The starting design is a nanobody (VHH) that has no reliably predicted position on its target, a universal stress protein from an unclassified Gilvimarinus. All structures and binding changes described here come from a computational model, and none has been observed experimentally.

Target sequence: MAGHQKILVALSLGKDDHGALLLKKALELVPAQNIHIVHIEEHPVTGLGDMTGRNHAANEAHIRQQIFPDLSALASHNQIPLDNLHIAFGDPAIEIHATVQKLGCDLLIIGHHNESRFTSLFHTTARDIVNEAATDTLVIRLP

Starting design: QVQLQESGGGLVQPGGSLRLSCAASGTGFKLLYAGWYRQAPGKERELVASINGDGSTKYAESVEGRFTISRDNVKNTLYLQMNSLKPEDTAMYYCRDIVLDSWGQGTQVTVSS

Residues are numbered sequentially along each chain, without an antibody numbering scheme. Every change is made to the binder, and each variant is compared with the baseline, the best design so far.

Problem: After R96Y in CDR3, how well is this binder predicted to bind?

Solution: Probably less well than before. A flexible, positive side chain becomes a neutral aromatic one. Neither version has a dependable pose, so contacts cannot explain the decline. R96 stays.

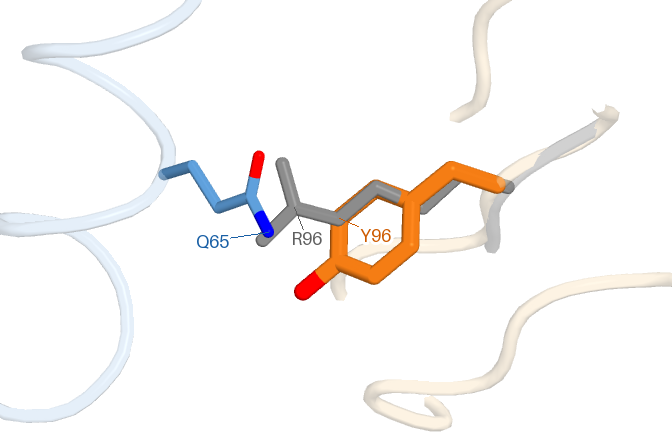
R96Y near target Q65, with the old binder laid onto the new pose, the old side chain gray, the new one orange and target residues blue. These views use one predicted model apiece and draw its polar contacts as dashes; the text counts only contacts that most of the models share.

Problem: Compared with the baseline, does Y33M in CDR1 improve predicted binding?

Solution: No, it declines. Methionine is hydrophobic but lacks tyrosine's ring and hydroxyl. With the pose still uncertain, the cause is unclear. Y33 stays.

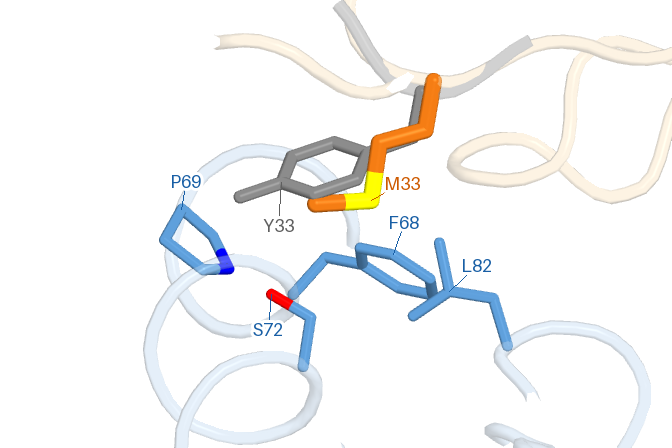
Y33M with target F68, P69, S72 and L82.

Problem: Does L100R in CDR3 disrupt the modelled association with the target?

Solution: Yes, it does. A hydrophobic side chain gives way to a charged one, but neither design settles well enough to show why that matters. L100 stays.

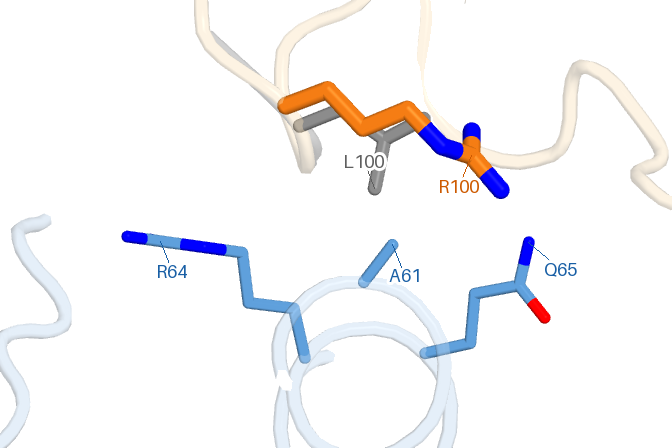
L100R with target A61, R64 and Q65.

Problem: Does G28N in CDR1 make this a better binder in the prediction?

Solution: No, it is about the same. Replacing flexible glycine with a small polar residue leaves the pose unresolved, and the baseline keeps G28.

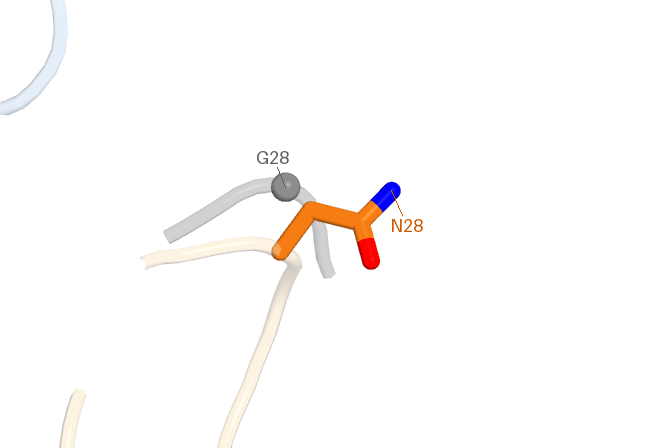
G28N, with no target residue close enough to draw.

Problem: After Y33E in CDR1 and V99Q in CDR3, how well is the binder expected to bind?

Solution: Probably less well. Both changes make the loops more polar, and the pose remains uncertain. Their effects cannot be separated, and neither is kept.

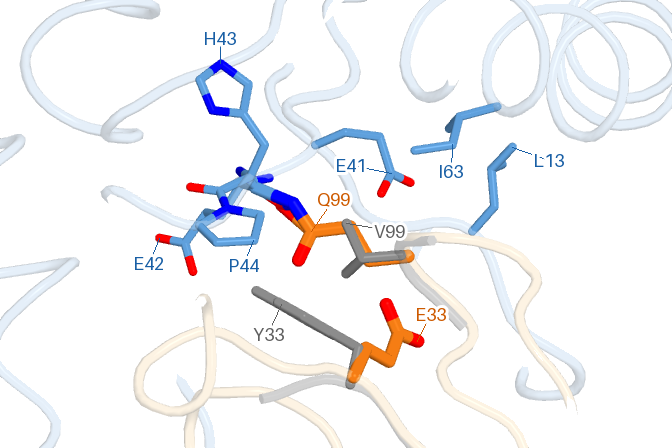
V99Q and Y33E with target L13, E41, E42, H43, P44 and I63, the old binder laid onto the new pose.

Problem: Does V99A in CDR3 improve predicted binding over the baseline?

Solution: Yes, greatly. The binder now adopts a credible pose, with its A99 against F68 on a target helix. Valine branches close to the backbone, so alanine's lone methyl group may allow a closer approach while still offering the ring a nonpolar surface. This variant becomes the baseline.

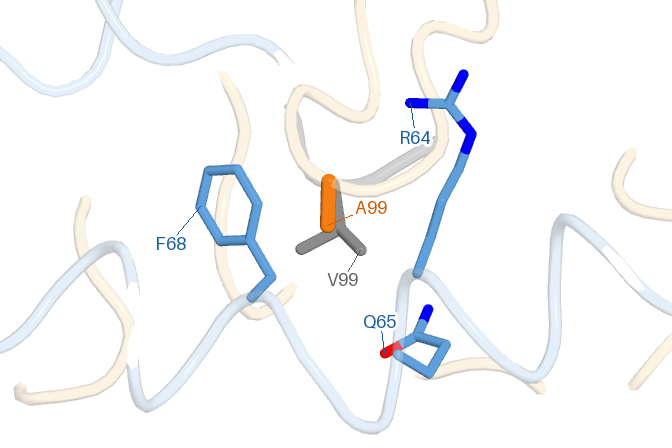
V99A with target R64, Q65 and F68.

Problem: Is N52D in CDR2 predicted to disrupt association?

Solution: No, it promotes association. Binder N52 hydrogen-bonds to target S72 and S76, whereas the similarly sized but negative D52 only grazes target L82. These contacts do not explain the gain, though they show that a design can lose hydrogen bonds and still fare better. D52 joins the baseline.

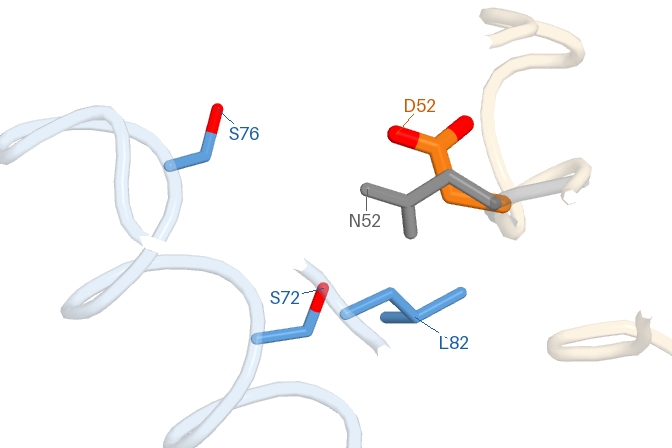
N52D with target S72, S76 and L82.

Problem: Do K30I in CDR1 and I98F in CDR3 make a better binder in the model?

Solution: Yes, they do. Binder K30 has no lasting target contact, and I30 just brushes target Q65. Binder I98 lies against target F68 and L82, and F98 keeps both while also reaching D83, although binder Y33 loses its contact with L82. The broader ring plausibly covers this largely hydrophobic patch better, but neither change is tested alone. Both join the baseline.

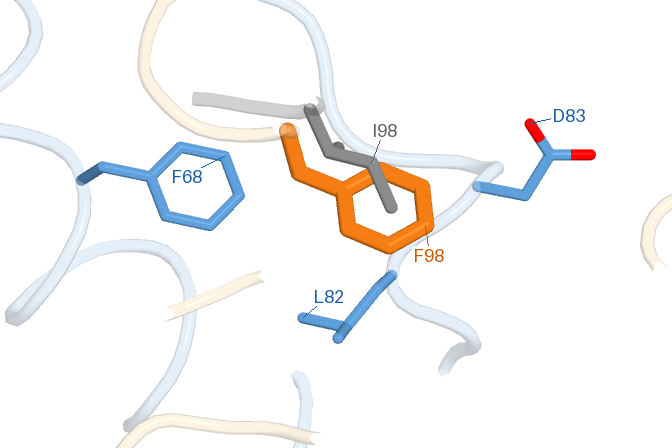
I98F with target F68, L82 and D83.

Problem: After F29Y and Y33L, both in CDR1, how does predicted binding fare?

Solution: Probably far worse. The backbone of binder F29 hydrogen-bonds to target Q65, which Y29 scarcely reaches. Binder Y33 rests on target F68, P69 and S72, while L33 keeps F68 and P69 but trades S72 for L82. The loop may be sitting differently, and either change could be responsible. Both are dropped.

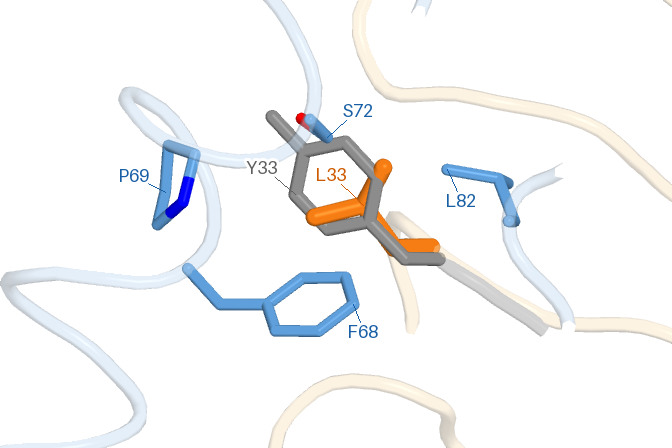
Y33L with target F68, P69, S72 and L82.

Problem: Against the baseline, does S50F in CDR2 improve computed binding?

Solution: No, it declines. Binder S50 only skims target L82, whereas F50 presses against it. Elsewhere, binder A99 gains contact with target Q65, but binder F98 loses target D83. The added bulk may shift the binder, costing more than the new packing returns. S50 stays.

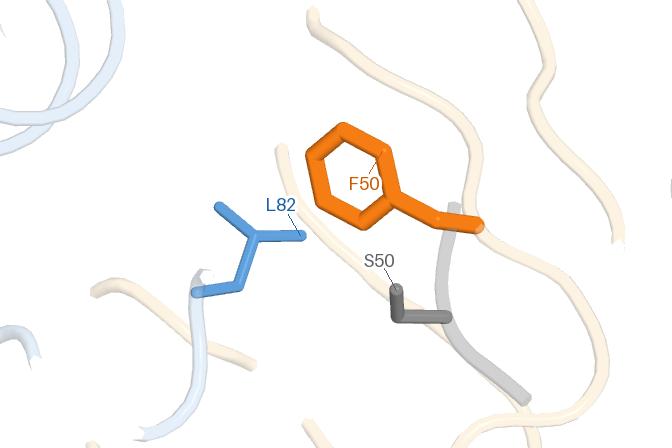
S50F with target L82.

Problem: Do F98G and L100S in CDR3 disrupt the predicted association?

Solution: Yes, severely. In the baseline, binder F98 covers target F68, L82 and D83, and binder L100 lies along target A61 and Q65. With glycine and serine there, no reliable pose remains, probably because so much nonpolar surface disappears at once. Neither change is kept.

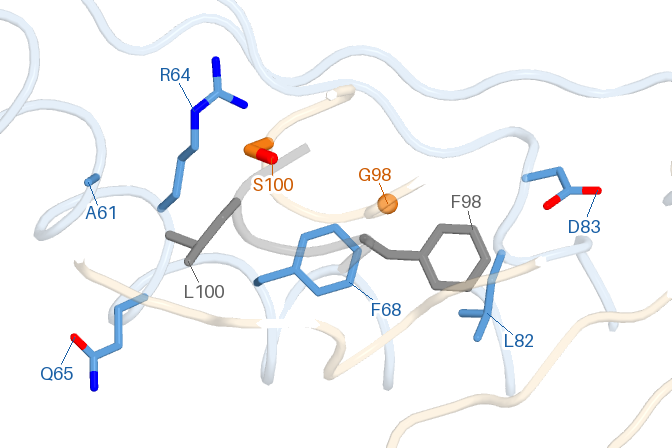
F98G and L100S with target A61, R64, Q65, F68, L82 and D83.

Problem: Are Y33V in CDR1 and A99Y in CDR3 expected to make a better binder?

Solution: No, a much worse one. Binder Y33 and A99 both contact target F68 in the baseline, and the variant loses its defined pose. Valine may be too short to span the helix surface, tyrosine may be too large for alanine's place, or both. The baseline stands.

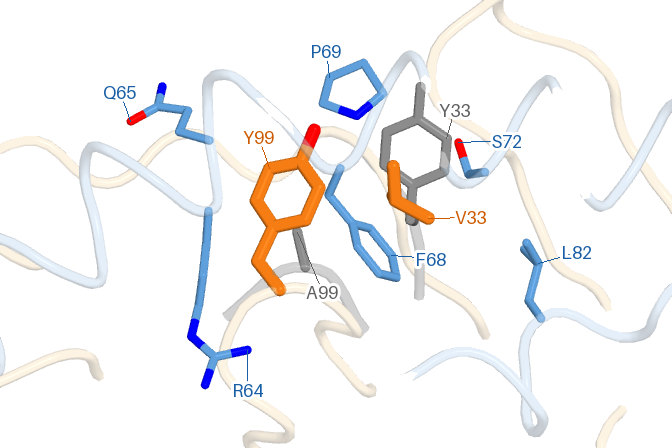
Y33V and A99Y with target R64, Q65, F68, P69, S72 and L82.

Problem: After Y33R in CDR1, how well does the model expect the binder to bind?

Solution: Probably far less well. The model can no longer place the binder with confidence. Arginine is long but charged and flexible, and seems a poor substitute for a ring lying across target F68, P69 and S72. Y33 stays.

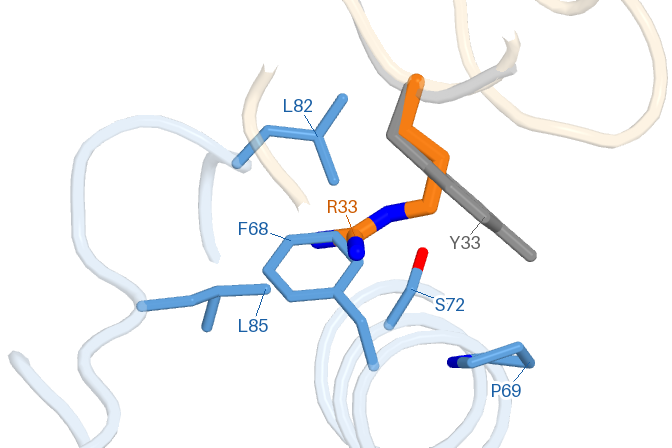
Y33R with target F68, P69, S72, L82 and L85, the variant laid onto the earlier design's pose.

Problem: On the current baseline, does L100R in CDR3 improve predicted binding?

Solution: No, it declines sharply. Binder L100 contacts target A61 and Q65, while R100 retains only Q65. Leucine probably suits the nonpolar A61 better, and the target's nearby R64 may repel another positive charge. The direction matches the earlier L100R result, and L100 stays.

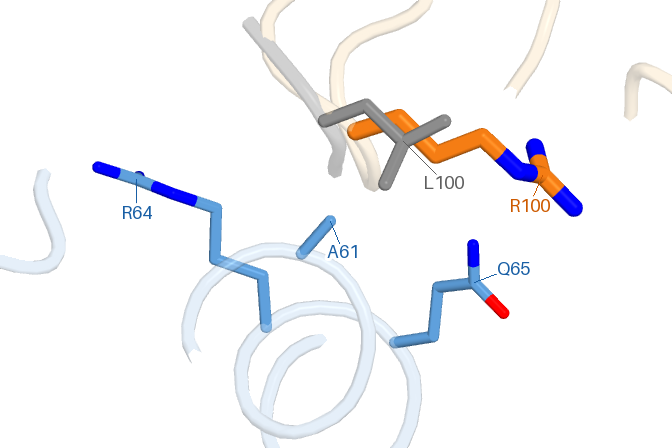
L100R with target A61, R64 and Q65.

Problem: Do F98L and L100D in CDR3 disrupt association in the model?

Solution: Yes, badly, and the pose becomes uncertain. Leucine offers less surface than phenylalanine to target F68, L82 and D83, while aspartate puts a short, charged side chain where leucine meets target A61 and Q65. The blame cannot be divided, and both are dropped.

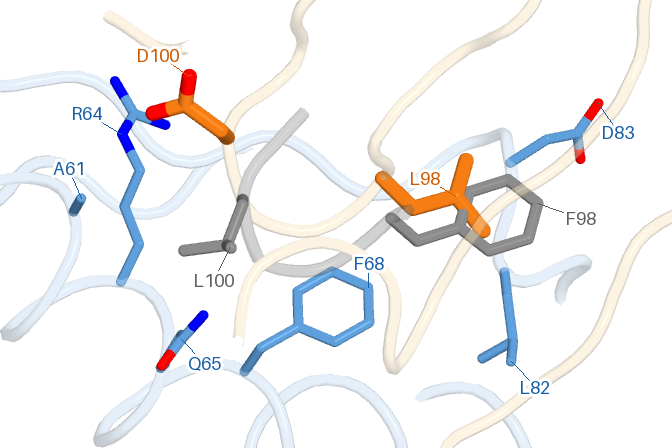
F98L and L100D with target A61, R64, Q65, F68, L82 and D83.

Problem: Does I51V in CDR2 make this a better binder, as predicted?

Solution: No, it is much the same. Both side chains make only glancing contact with target L82, so trimming one carbon probably changes little at the interface. The baseline keeps I51.

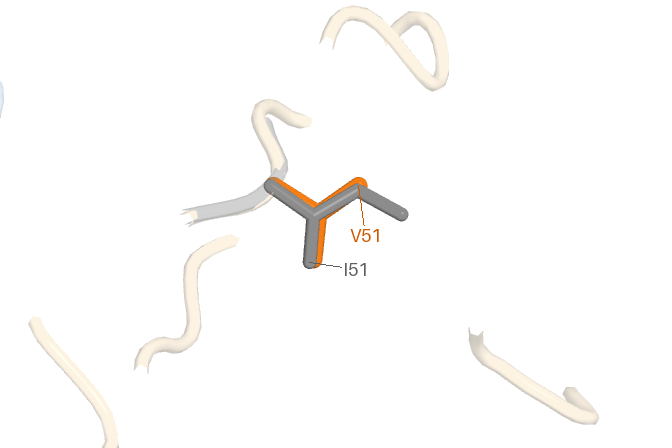
I51V, with no target residue close enough to draw.

Problem: After Y33N in CDR1, how well is the binder predicted to bind?

Solution: Probably less well. Binder N33 still meets target F68 but loses tyrosine's contacts with P69 and S72. The decline is milder than with arginine, perhaps because a small neutral residue is easier to accommodate, even though it covers less of the helix. Y33 stays.

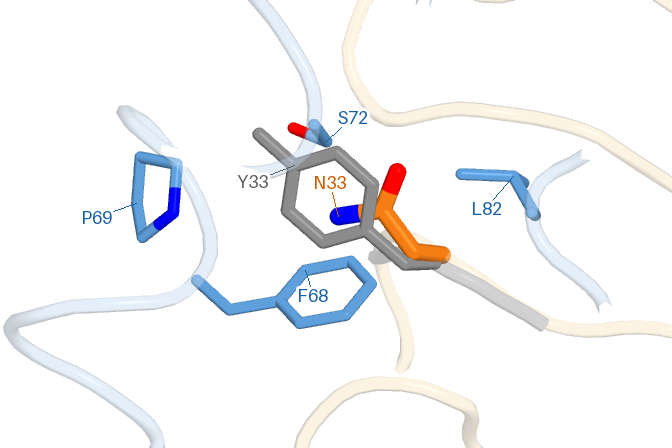
Y33N with target F68, P69, S72 and L82.

Problem: Compared with the baseline, does A99E in CDR3 improve predicted binding?

Solution: No, it falls steeply. Binder A99 sits against target F68, whereas the E99 variant has no trustworthy pose. Glutamate adds both size and charge at a spot that appears tight and nonpolar. A99 stays.

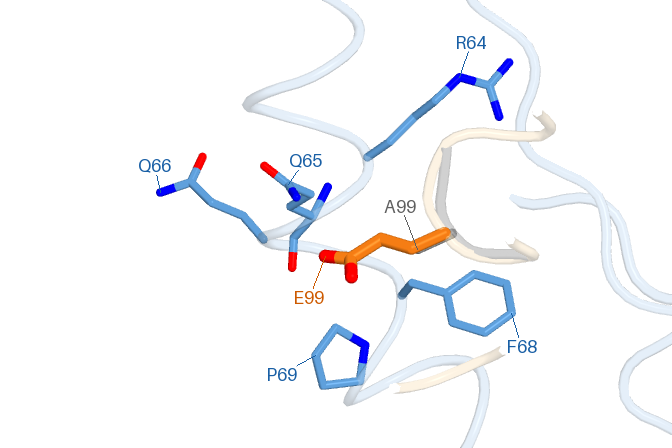
A99E with target R64, Q65, Q66, F68 and P69, the variant laid onto the earlier design's pose.

The best design overall carries K30I, N52D, I98F and V99A. It is predicted to bind far better than the starting design, with a confidently modelled interface.

Final design: QVQLQESGGGLVQPGGSLRLSCAASGTGFILLYAGWYRQAPGKERELVASIDGDGSTKYAESVEGRFTISRDNVKNTLYLQMNSLKPEDTAMYYCRDFALDSWGQGTQVTVSS

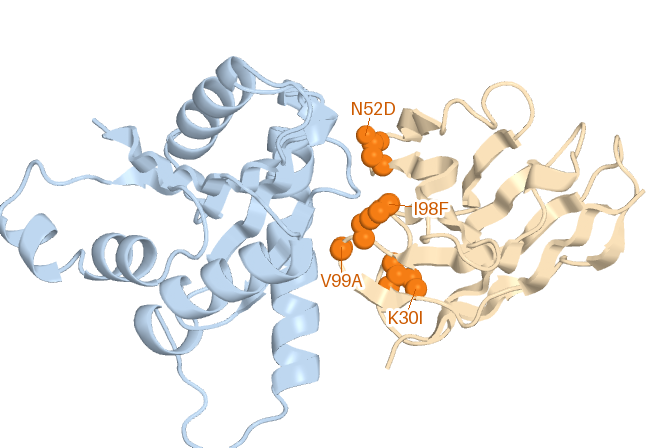
The whole final complex, with the target pale blue, the binder pale orange and side chains that differ from the start as orange spheres.

On this target, the predictions favor a binder that covers the helical surface from A61 to S72 and the neighboring loop residues L82 and D83. Target F68 is the center, contacted by binder Y33, F98 and A99. The favored side chains are tyrosine at 33, which also spans target P69 and S72, a small nonpolar alanine at 99, and leucine at 100 against target A61 and Q65. A large hydrophobic residue appears to suit 98, although phenylalanine's contribution is never isolated.

Polar contacts flank this core. The backbone of binder F29 hydrogen-bonds to target Q65. Target D83 forms a salt bridge with binder R96, and both hydrogen-bonds and packs with the binder's framework residue Y37. Aspartate is preferred to asparagine at binder position 52, for reasons the contacts leave open.

The predictions argue against replacing binder Y33 or R96, adding bulk at 50 or 99, putting charge at 33, 99 or 100, and shrinking 98 and 100 together.